# Shaping a nanobody against a Knr4/Smi1-like protein

The starting design is a 126-residue nanobody that rests its CDR2 and CDR3 loops, along with part of its framework, against a Knr4/Smi1-like domain-containing protein from Gammaproteobacteria.

Target sequence: MKYKYVARVNIEDVHGIEKHFNVILPDDYKTVLPVLNRGKPSKDQLDISNRLECVVDYFINLSLVIQISKDINQENFIAVASDPFGNYYGYLKESNHISPIYFWDHEVNKFTKCSNSFSDFIKLLY

Starting nanobody: QVQLQESGGGLVQAGGSLRLSCAASGNIDDNYLMGWYRQAPGKERELVASILGGDTTRYADSVKGRFTISRDNAKNTVYLQMNSLKPEDTAVYYCAATRLRRYSGVWIPVLGSHYWGQGTQVTVSS

This is the structural model for those sequences.
């Protein structure tokens, strides 16, 4: 897996997200941020239970995570990746376990579980 | 504000073709995500195809290779060309429009700018 356009990680953004959402971000996501923050993956397709050939456009720059949550009016959603159509992949805070990654379809306002963790989400990319 | 009107539905034999049109009352530009959805009796509404700009498209798996979405901004109209129709394509087809904005490398849906048409019936007989 290769990533293009990776942006520098600012640790203050990590702390800001954790404080804003009152969560601890999973370690499997935090440890790989220096490699993929804002990055475009070379393998960008995945299949989810009701939707084949979904696309990841960019992983989300940490500096945007809080603003995206506000702009899309999803206060408990912590975006980690985008698609090219205004949809997002991310964590849902109200889950008892914030490790699963969900796909948010903005047109029908539905969440669909993609994987049990960020590491598993990356393994789905082909 | 955008109002959407679908046309071109009807009865067709399996293997036949139809072309749906969606006329918009407001100016739609390349920042509008235009889409076709369908709903068969007893099923949830599902994405058929969407287009952002002139060439960024997405198709449901069940229609790939058979259906083509296109747009003509001069006519303020979006089309769905449906070829090799099957009885399982029988549904009410809805046009949708969402205004997006570009922000720091991602697309963000503009709240309150999501519009649906009233639908057009497509019936495919065996």
């Amino acid at each position: 897996m290769k990533y293009k356009y990776v942006a520098r990680v600012n640790i203050e953004d990590v702390h800001g997200i954790e404080k804003h959402f009152n969560v601890i971000l999973p370690d499997d996501y935090k440890t790989v941020l220096p490699v993929l923050n804002r990055g475009k993956p070379s393998k960008d397709q995945l299949d989810i239970s009701n939707r084949l050939e979904c696309v990841v456009d960019y992983f989300i720059n940490l500096s945007l995570v809080i603003q995206i949550s506000k702009d899309i009016n999803q206060e408990n959603f912590i975006a980690v990746a985008s698609d090219p159509f205004g949809n997002y992949y991310g964590y849902l805070k109200e889950s008892n376990h914030i490790s699963p990654i969900y796909f948010w379809d903005h047109e029908v306002n539905k969440f669909t579980k993609c994987s049990n963790s960020f590491s598993d989400f990356i393994k789905l990319l082909y | 504000q955008v109002q959407l009107q679908e046309s071109g539905g009807g009865l067709v034999q399996a293997g036949g073709s139809l072309r749906l049109s969606c006329a918009a009352s407001g100016n739609i530009d390349d920042n509008y995500l235009m889409g076709w959805y369908r709903q068969a009796p007893g099923k949830e509404r599902e994405l058929v195809a969407s287009i952002l700009g002139g060439d960024t498209t997405r198709y449901a798996d069940s229609v790939k290779g058979r259906f083509t979405i296109s747009r003509d901004n001069a006519k303020n109209t979006v089309y769905l060309q449906m070829n090799s129709l099957k009885p399982e394509d029988t549904a009410v087809y809805y046009c949708a429009a969402t205004r997006l904005r570009r922000y720091s490398g991602v697309w963000i849906p503009v709240l309150g700018s999501h519009y649906w048409g009233q639908g057009t019936q497509v019936t495919v007989s065996s």

Numbering runs sequentially along each chain and follows no antibody scheme. CDR3 spreads over a largely hydrophobic patch that includes target Ile72 and Trp104, while CDR2 lies against target Arg51 and Phe85. Binder Leu33, Tyr37 and His114 gather around target Glu107.

All structures here are predicted, and every binding outcome is computed from them, not measured. Each mutant of the binder is compared with the reference, the best design so far.

## 1. Arginine 58 to asparagine

In CDR2, Arg58 rests against target Phe85 and Arg51, despite sharing the latter's charge. How does mutating it to asparagine affect affinity?

Predicted affinity falls sharply. The binder shifts, Asn58 meets target Pro34 instead, and contacts with target Glu107 and Lys110 are lost. Arginine's long, flat-ended side chain probably contributes more in packing than it costs in repulsion.

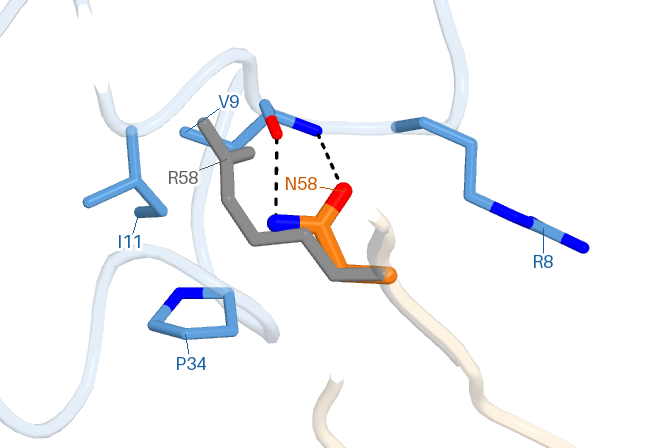
Arginine 58 to asparagine, with the old binder laid onto the new pose, showing the old side chain in gray, the new in orange, and target Arg8, Val9, Ile11 and Pro34 in blue. Each close-up shows one of several predicted models, with close polar atoms joined by dashes; the text follows the consensus of the predictions, so the two can differ.

## 2. Leucine 100 to alanine

Leu100 in CDR3 only grazes target Phe85, Gly86 and His106. If the binder carried alanine here, would binding get stronger?

No, it is predicted to weaken greatly. The mutant cannot be placed reliably on the target. Such light contacts hardly explain the loss, so leucine may support the loop's own shape.

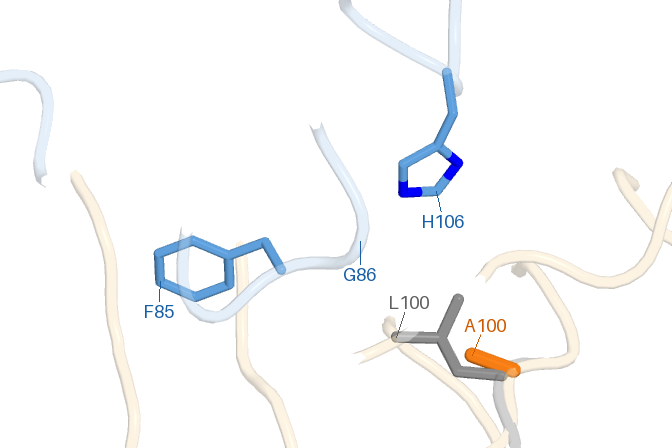
Leucine 100 to alanine, laid onto the reference pose beside target Phe85, Gly86 and His106.

## 3. Arginine 101 to glycine

Arg101 in CDR3 forms a salt bridge with Asp71 on a target helix. Does binding get worse or better with glycine?

Much worse, the prediction says. Gly101 makes no lasting contact with the target. The missing bridge need not be the cause, since glycine also frees the backbone and may leave the loop too flexible.

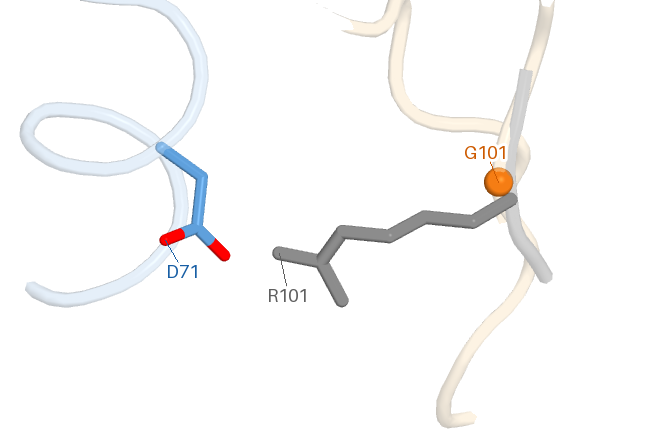
Arginine 101 to glycine, shown with target Asp71.

## 4. Threonine 57 to valine

Thr57 in CDR2 brushes target Phe85. Is a valine mutant likely to gain or lose affinity?

Likely neither, as predicted affinity holds. Valine touches the same ring just as lightly, suggesting that threonine's hydroxyl does little for this interface. The starting design remains the reference.

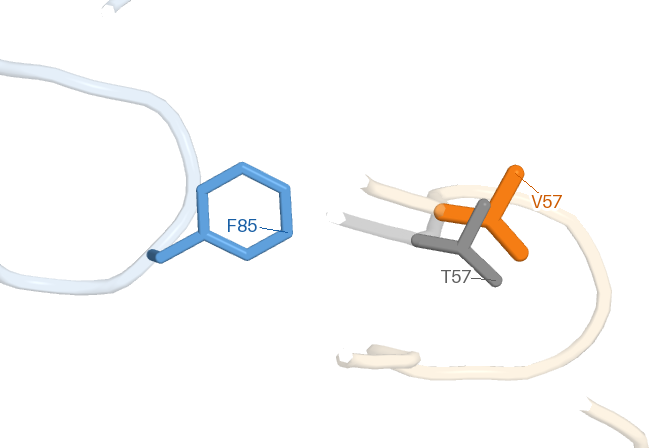
Threonine 57 to valine, beside target Phe85.

## 5. Glycine 105 to proline

Gly105 in CDR3 makes only faint contact with target Tyr58. Is binding lower or higher after mutation to proline?

Predicted binding is higher, and this mutant becomes the reference. Pro105 packs against target Tyr58 and Arg38, although binder Ser104 lets go of target Leu64. The proline ring probably helps by adding nonpolar surface while restraining the loop.

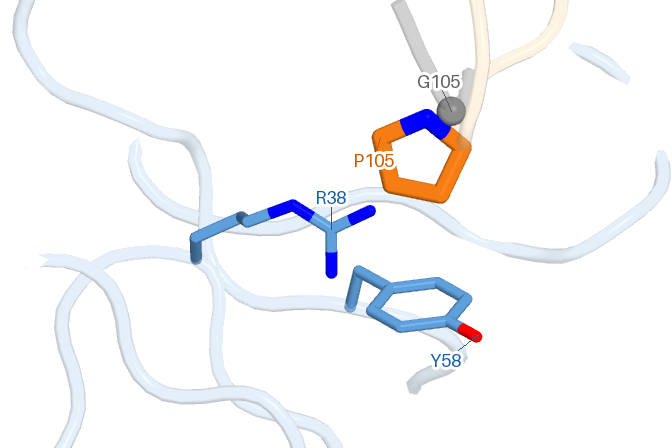
Glycine 105 to proline, with target Arg38 and Tyr58.

## 6. Arginine 58 to serine and valine 106 to alanine

Binder Arg58 lies against target Arg51 and Phe85, and Val106 in CDR3 against target Ser82. Would ordering a mutant with serine at 58 and alanine at 106 give a better binder?

No, the predicted binder is far worse, and no dependable pose emerges. Both mutations remove packing surface, but their shares of the loss cannot be separated.

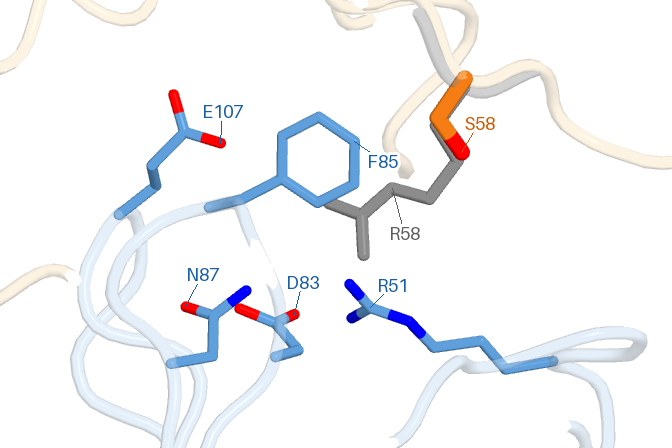
Arginine 58 to serine, laid onto the reference pose with target Arg51, Asp83, Phe85, Asn87 and Glu107.

## 7. Leucine 100 to lysine

Binder Leu100 sits at the very edge of contact with target Phe85, Gly86 and His106. What does lysine here do to affinity?

Computed affinity drops steeply, even though Lys100 makes a hydrogen bond to the backbone of target Phe85. That bond may be poor compensation for putting a charge where a branched hydrophobic side chain used to fit.

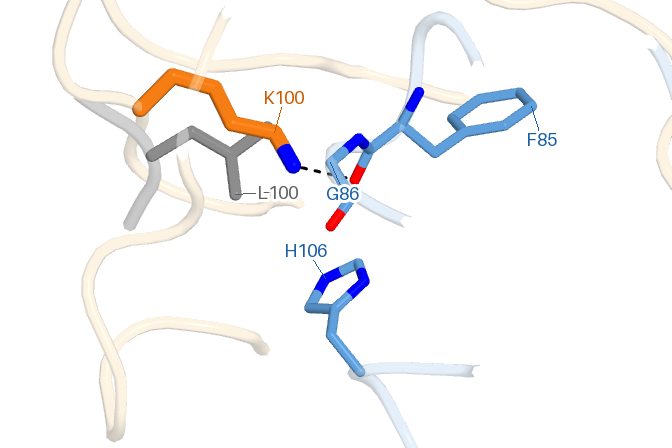
Leucine 100 to lysine, with target Phe85, Gly86 and His106.

## 8. Arginine 58 to phenylalanine and alanine 96 to tyrosine

Binder Arg58 leans on target Arg51 and Phe85, while Ala96 in CDR3 just reaches target Glu107. With phenylalanine at 58 and tyrosine at 96, would binding get stronger?

No, modelled binding stays about the same, and neither mutation is kept. Phe58 packs against target Arg51, Glu53 and Phe85. Tyr96 presses on target Glu107 as binder Leu33 loses that contact, and hydrogen bonds appear elsewhere to target Asp105 and the His106 backbone. Additional contacts need not bring a net benefit.

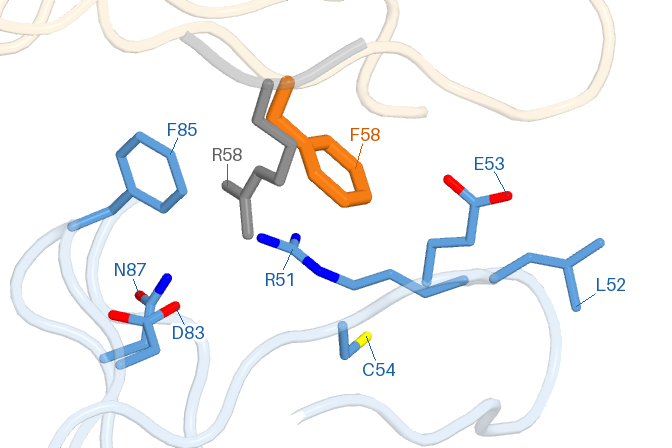
Arginine 58 to phenylalanine, among target residues including Arg51, Glu53 and Phe85.

## 9. Arginine 101 to serine

Binder Arg101 still pairs with target Asp71. Does binding get worse or better with serine?

Most likely neither, by prediction, so the reference stands. The salt bridge disappears, as does the contact of binder Tyr103 with target Leu64. The bridge therefore seems dispensable, which points to backbone flexibility as the trouble with glycine.

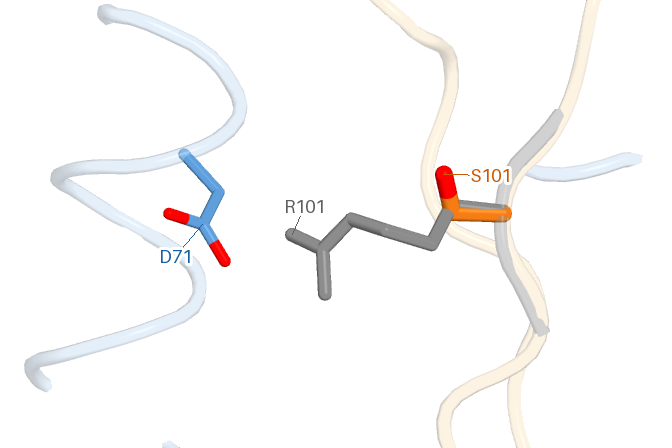
Arginine 101 to serine, shown with target Asp71.

## 10. Histidine 114 to lysine

His114 in CDR3 rests on target Glu107 and makes a hydrogen bond to its backbone. Is a lysine mutant likely to gain or lose affinity?

It is expected to gain, and Lys114 joins Pro105 in the reference. Lysine keeps both contacts and adds a salt bridge to the same glutamate. Its steady positive charge probably suits this acidic spot better than histidine, which is mostly neutral.

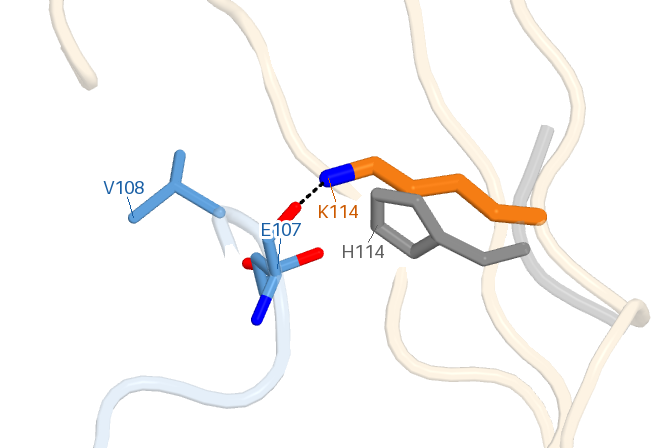
Histidine 114 to lysine, beside target Glu107 and Val108.

## 11. Leucine 100 to valine

Binder Leu100 skims target Phe85, Gly86 and His106. Is binding lower or higher with valine?

Predicted binding is lower. Val100 has no persistent target contact. Binder Tyr103 and Trp107 gain contacts, but binder Leu33 and Thr56 come away from target Phe85, and Leu33 also leaves target Glu107. Hydrophobic character seems to soften the loss relative to alanine or lysine, yet leucine's length apparently matters too.

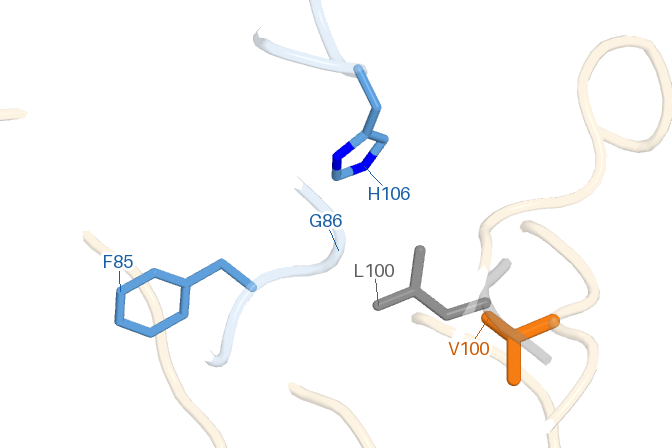
Leucine 100 to valine, with target Phe85, Gly86 and His106.

## 12. Proline 109 to leucine

Pro109 in CDR3 nestles among target Ile72, Gly86, Trp104 and His106. Would ordering the leucine mutant give a better binder?

No, it is predicted to be a much worse one, with no trustworthy placement on the target. Leucine may be too bulky for this pocket, and it gives up proline's restraint on the backbone.

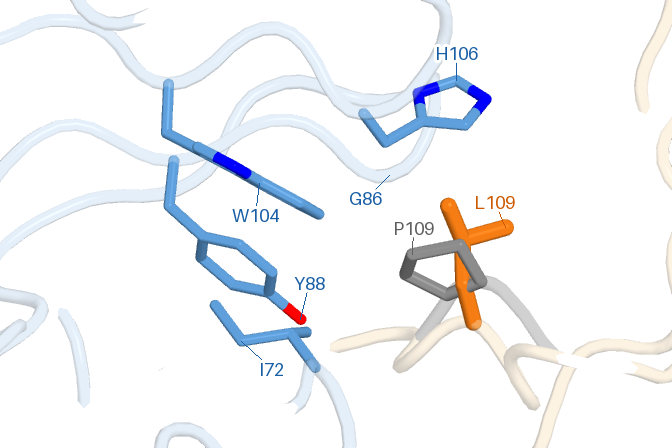
Proline 109 to leucine, laid onto the reference pose with target Ile72, Gly86, Tyr88, Trp104 and His106.

## 13. Tyrosine 103 to alanine

Tyr103 in CDR3 lies against Leu64 on a target helix. What effect does alanine have on affinity?

There is no discernible effect on predicted affinity, and tyrosine stays. Ala103 has no stable contact with the target, so the ring's packing appears to contribute little in this reference.

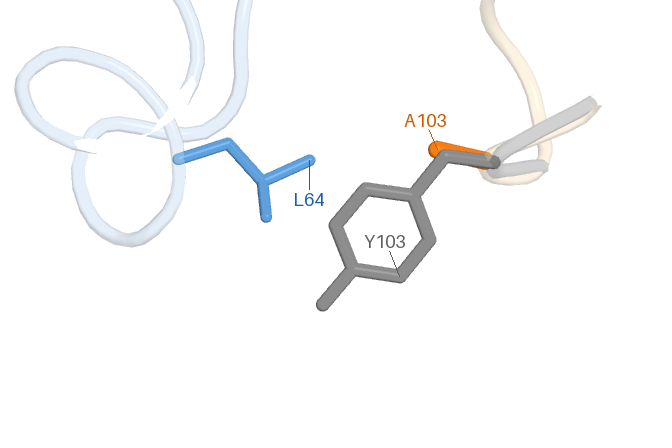
Tyrosine 103 to alanine, shown with target Leu64.

## 14. Arginine 58 to phenylalanine

Binder Arg58 touches target Phe85 and the like-charged Arg51. If the binder carried phenylalanine here as its only new mutation, would binding get stronger?

No, computed binding is about the same, and arginine stays. Phe58 keeps both packing partners. Binder Lys64 and Leu100 gain packing, while binder Asp61 loses its hydrogen bond to the backbone of target Leu52. A broad aromatic ring can apparently stand in for arginine, so positive charge does not seem essential.

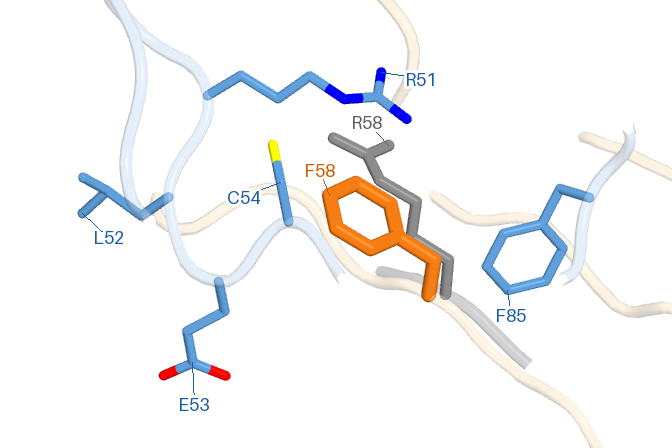
Arginine 58 to phenylalanine, with target Arg51, Leu52, Glu53, Cys54 and Phe85.

## 15. Glycine 54 to isoleucine and arginine 101 to glutamine

Gly54 in CDR2 has no regular target contact, and binder Arg101 bridges to target Asp71. Does binding get worse or better with isoleucine at 54 and glutamine at 101?

Better, according to the prediction, and both mutations enter the reference. Neither new side chain holds on to the target, so direct contacts do not explain the gain. Instead, the binder rearranges around target Glu107: Leu47 packs against it, Ser50 makes a hydrogen bond to it, and Tyr37 moves its hydrogen bond to the glutamate's backbone. This reseating may be the benefit, though neither mutation can be credited alone.

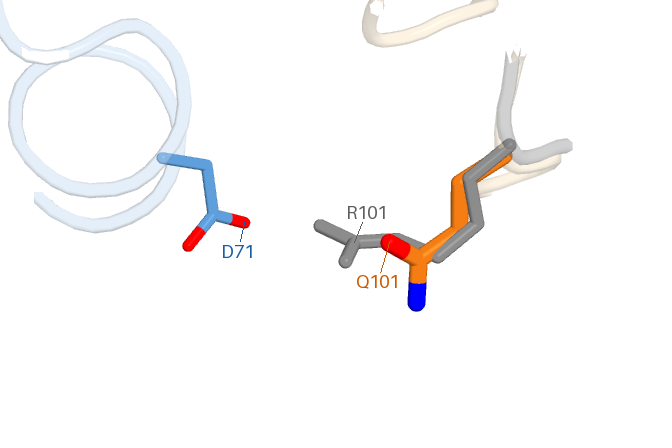
Arginine 101 to glutamine, shown with target Asp71.

## 16. Threonine 98 to asparagine

In this reference, Thr98 in CDR3 only brushes target His106. Is an asparagine mutant likely to gain or lose affinity?

Affinity is expected to hold, and the mutation is not kept. Asn98 makes a hydrogen bond to that histidine, but the cost of stripping water from both polar groups may cancel the benefit.

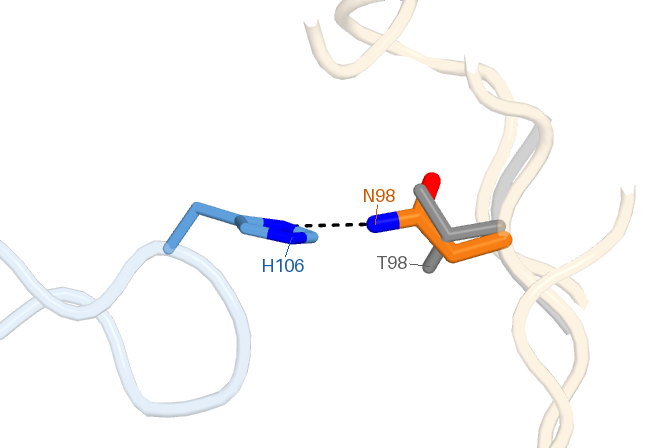
Threonine 98 to asparagine, beside target His106.

## 17. Arginine 58 to isoleucine

Binder Arg58 now forms salt bridges with target Asp105 and Glu107, besides resting on target Arg51 and Phe85. Is binding lower or higher with isoleucine?

Predicted binding is far lower. Of these partners, Ile58 keeps only Phe85. Binder Leu47 loses its packing on target Glu107, and binder Tyr37 and Ser50 lose their hydrogen bonds to it. New contacts from binder Thr98, Trp107 and Lys114 do not compensate. Isoleucine probably lacks the reach and flat surface that arginine and phenylalanine share.

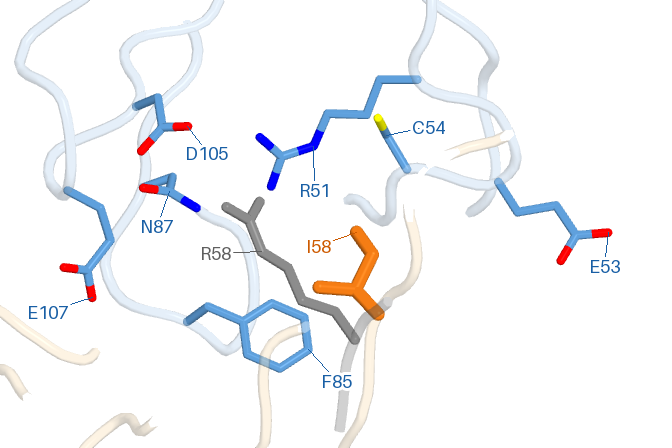
Arginine 58 to isoleucine, among target residues including Arg51, Phe85, Asp105 and Glu107.

## What this target wants from a binder

The best design is mutant 15, predicted to bind far better than the start. It carries glycine 54 to isoleucine, arginine 101 to glutamine, glycine 105 to proline and histidine 114 to lysine.

Final nanobody: QVQLQESGGGLVQAGGSLRLSCAASGNIDDNYLMGWYRQAPGKERELVASILGIDTTRYADSVKGRFTISRDNAKNTVYLQMNSLKPEDTAVYYCAATRLQRYSPVWIPVLGSKYWGQGTQVTVSS

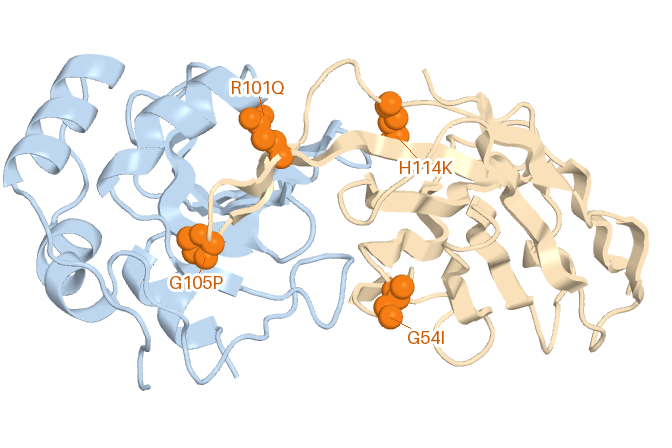
The final complex, with the target in pale blue, the binder in pale orange and the side chains that differ from the start as orange spheres.

The predictions favor a firmly shaped CDR3, with proline at 109 in the pocket by target Ile72 and Trp104, proline at 105 against target Arg38 and Tyr58, and leucine at 100 despite its slight contact. At binder position 58 they favor a long or aromatic side chain that reaches both target Arg51 and Phe85, although phenylalanine matches arginine only in references that precede its salt bridges and is untested afterward.

Around target Glu107, they favor hydrogen bond donors and positive charge, supplied by binder Tyr37, Ser50, Arg58 and Lys114, the last of which retains only its backbone hydrogen bond in the final design. Binder Ile54 and Gln101 are supported as a pair, while positions 57, 98 and 103 tolerate the mutations tried.

The predictions argue against short or beta-branched side chains at binder position 58, smaller or charged ones at 100, glycine at 101 and leucine at 109.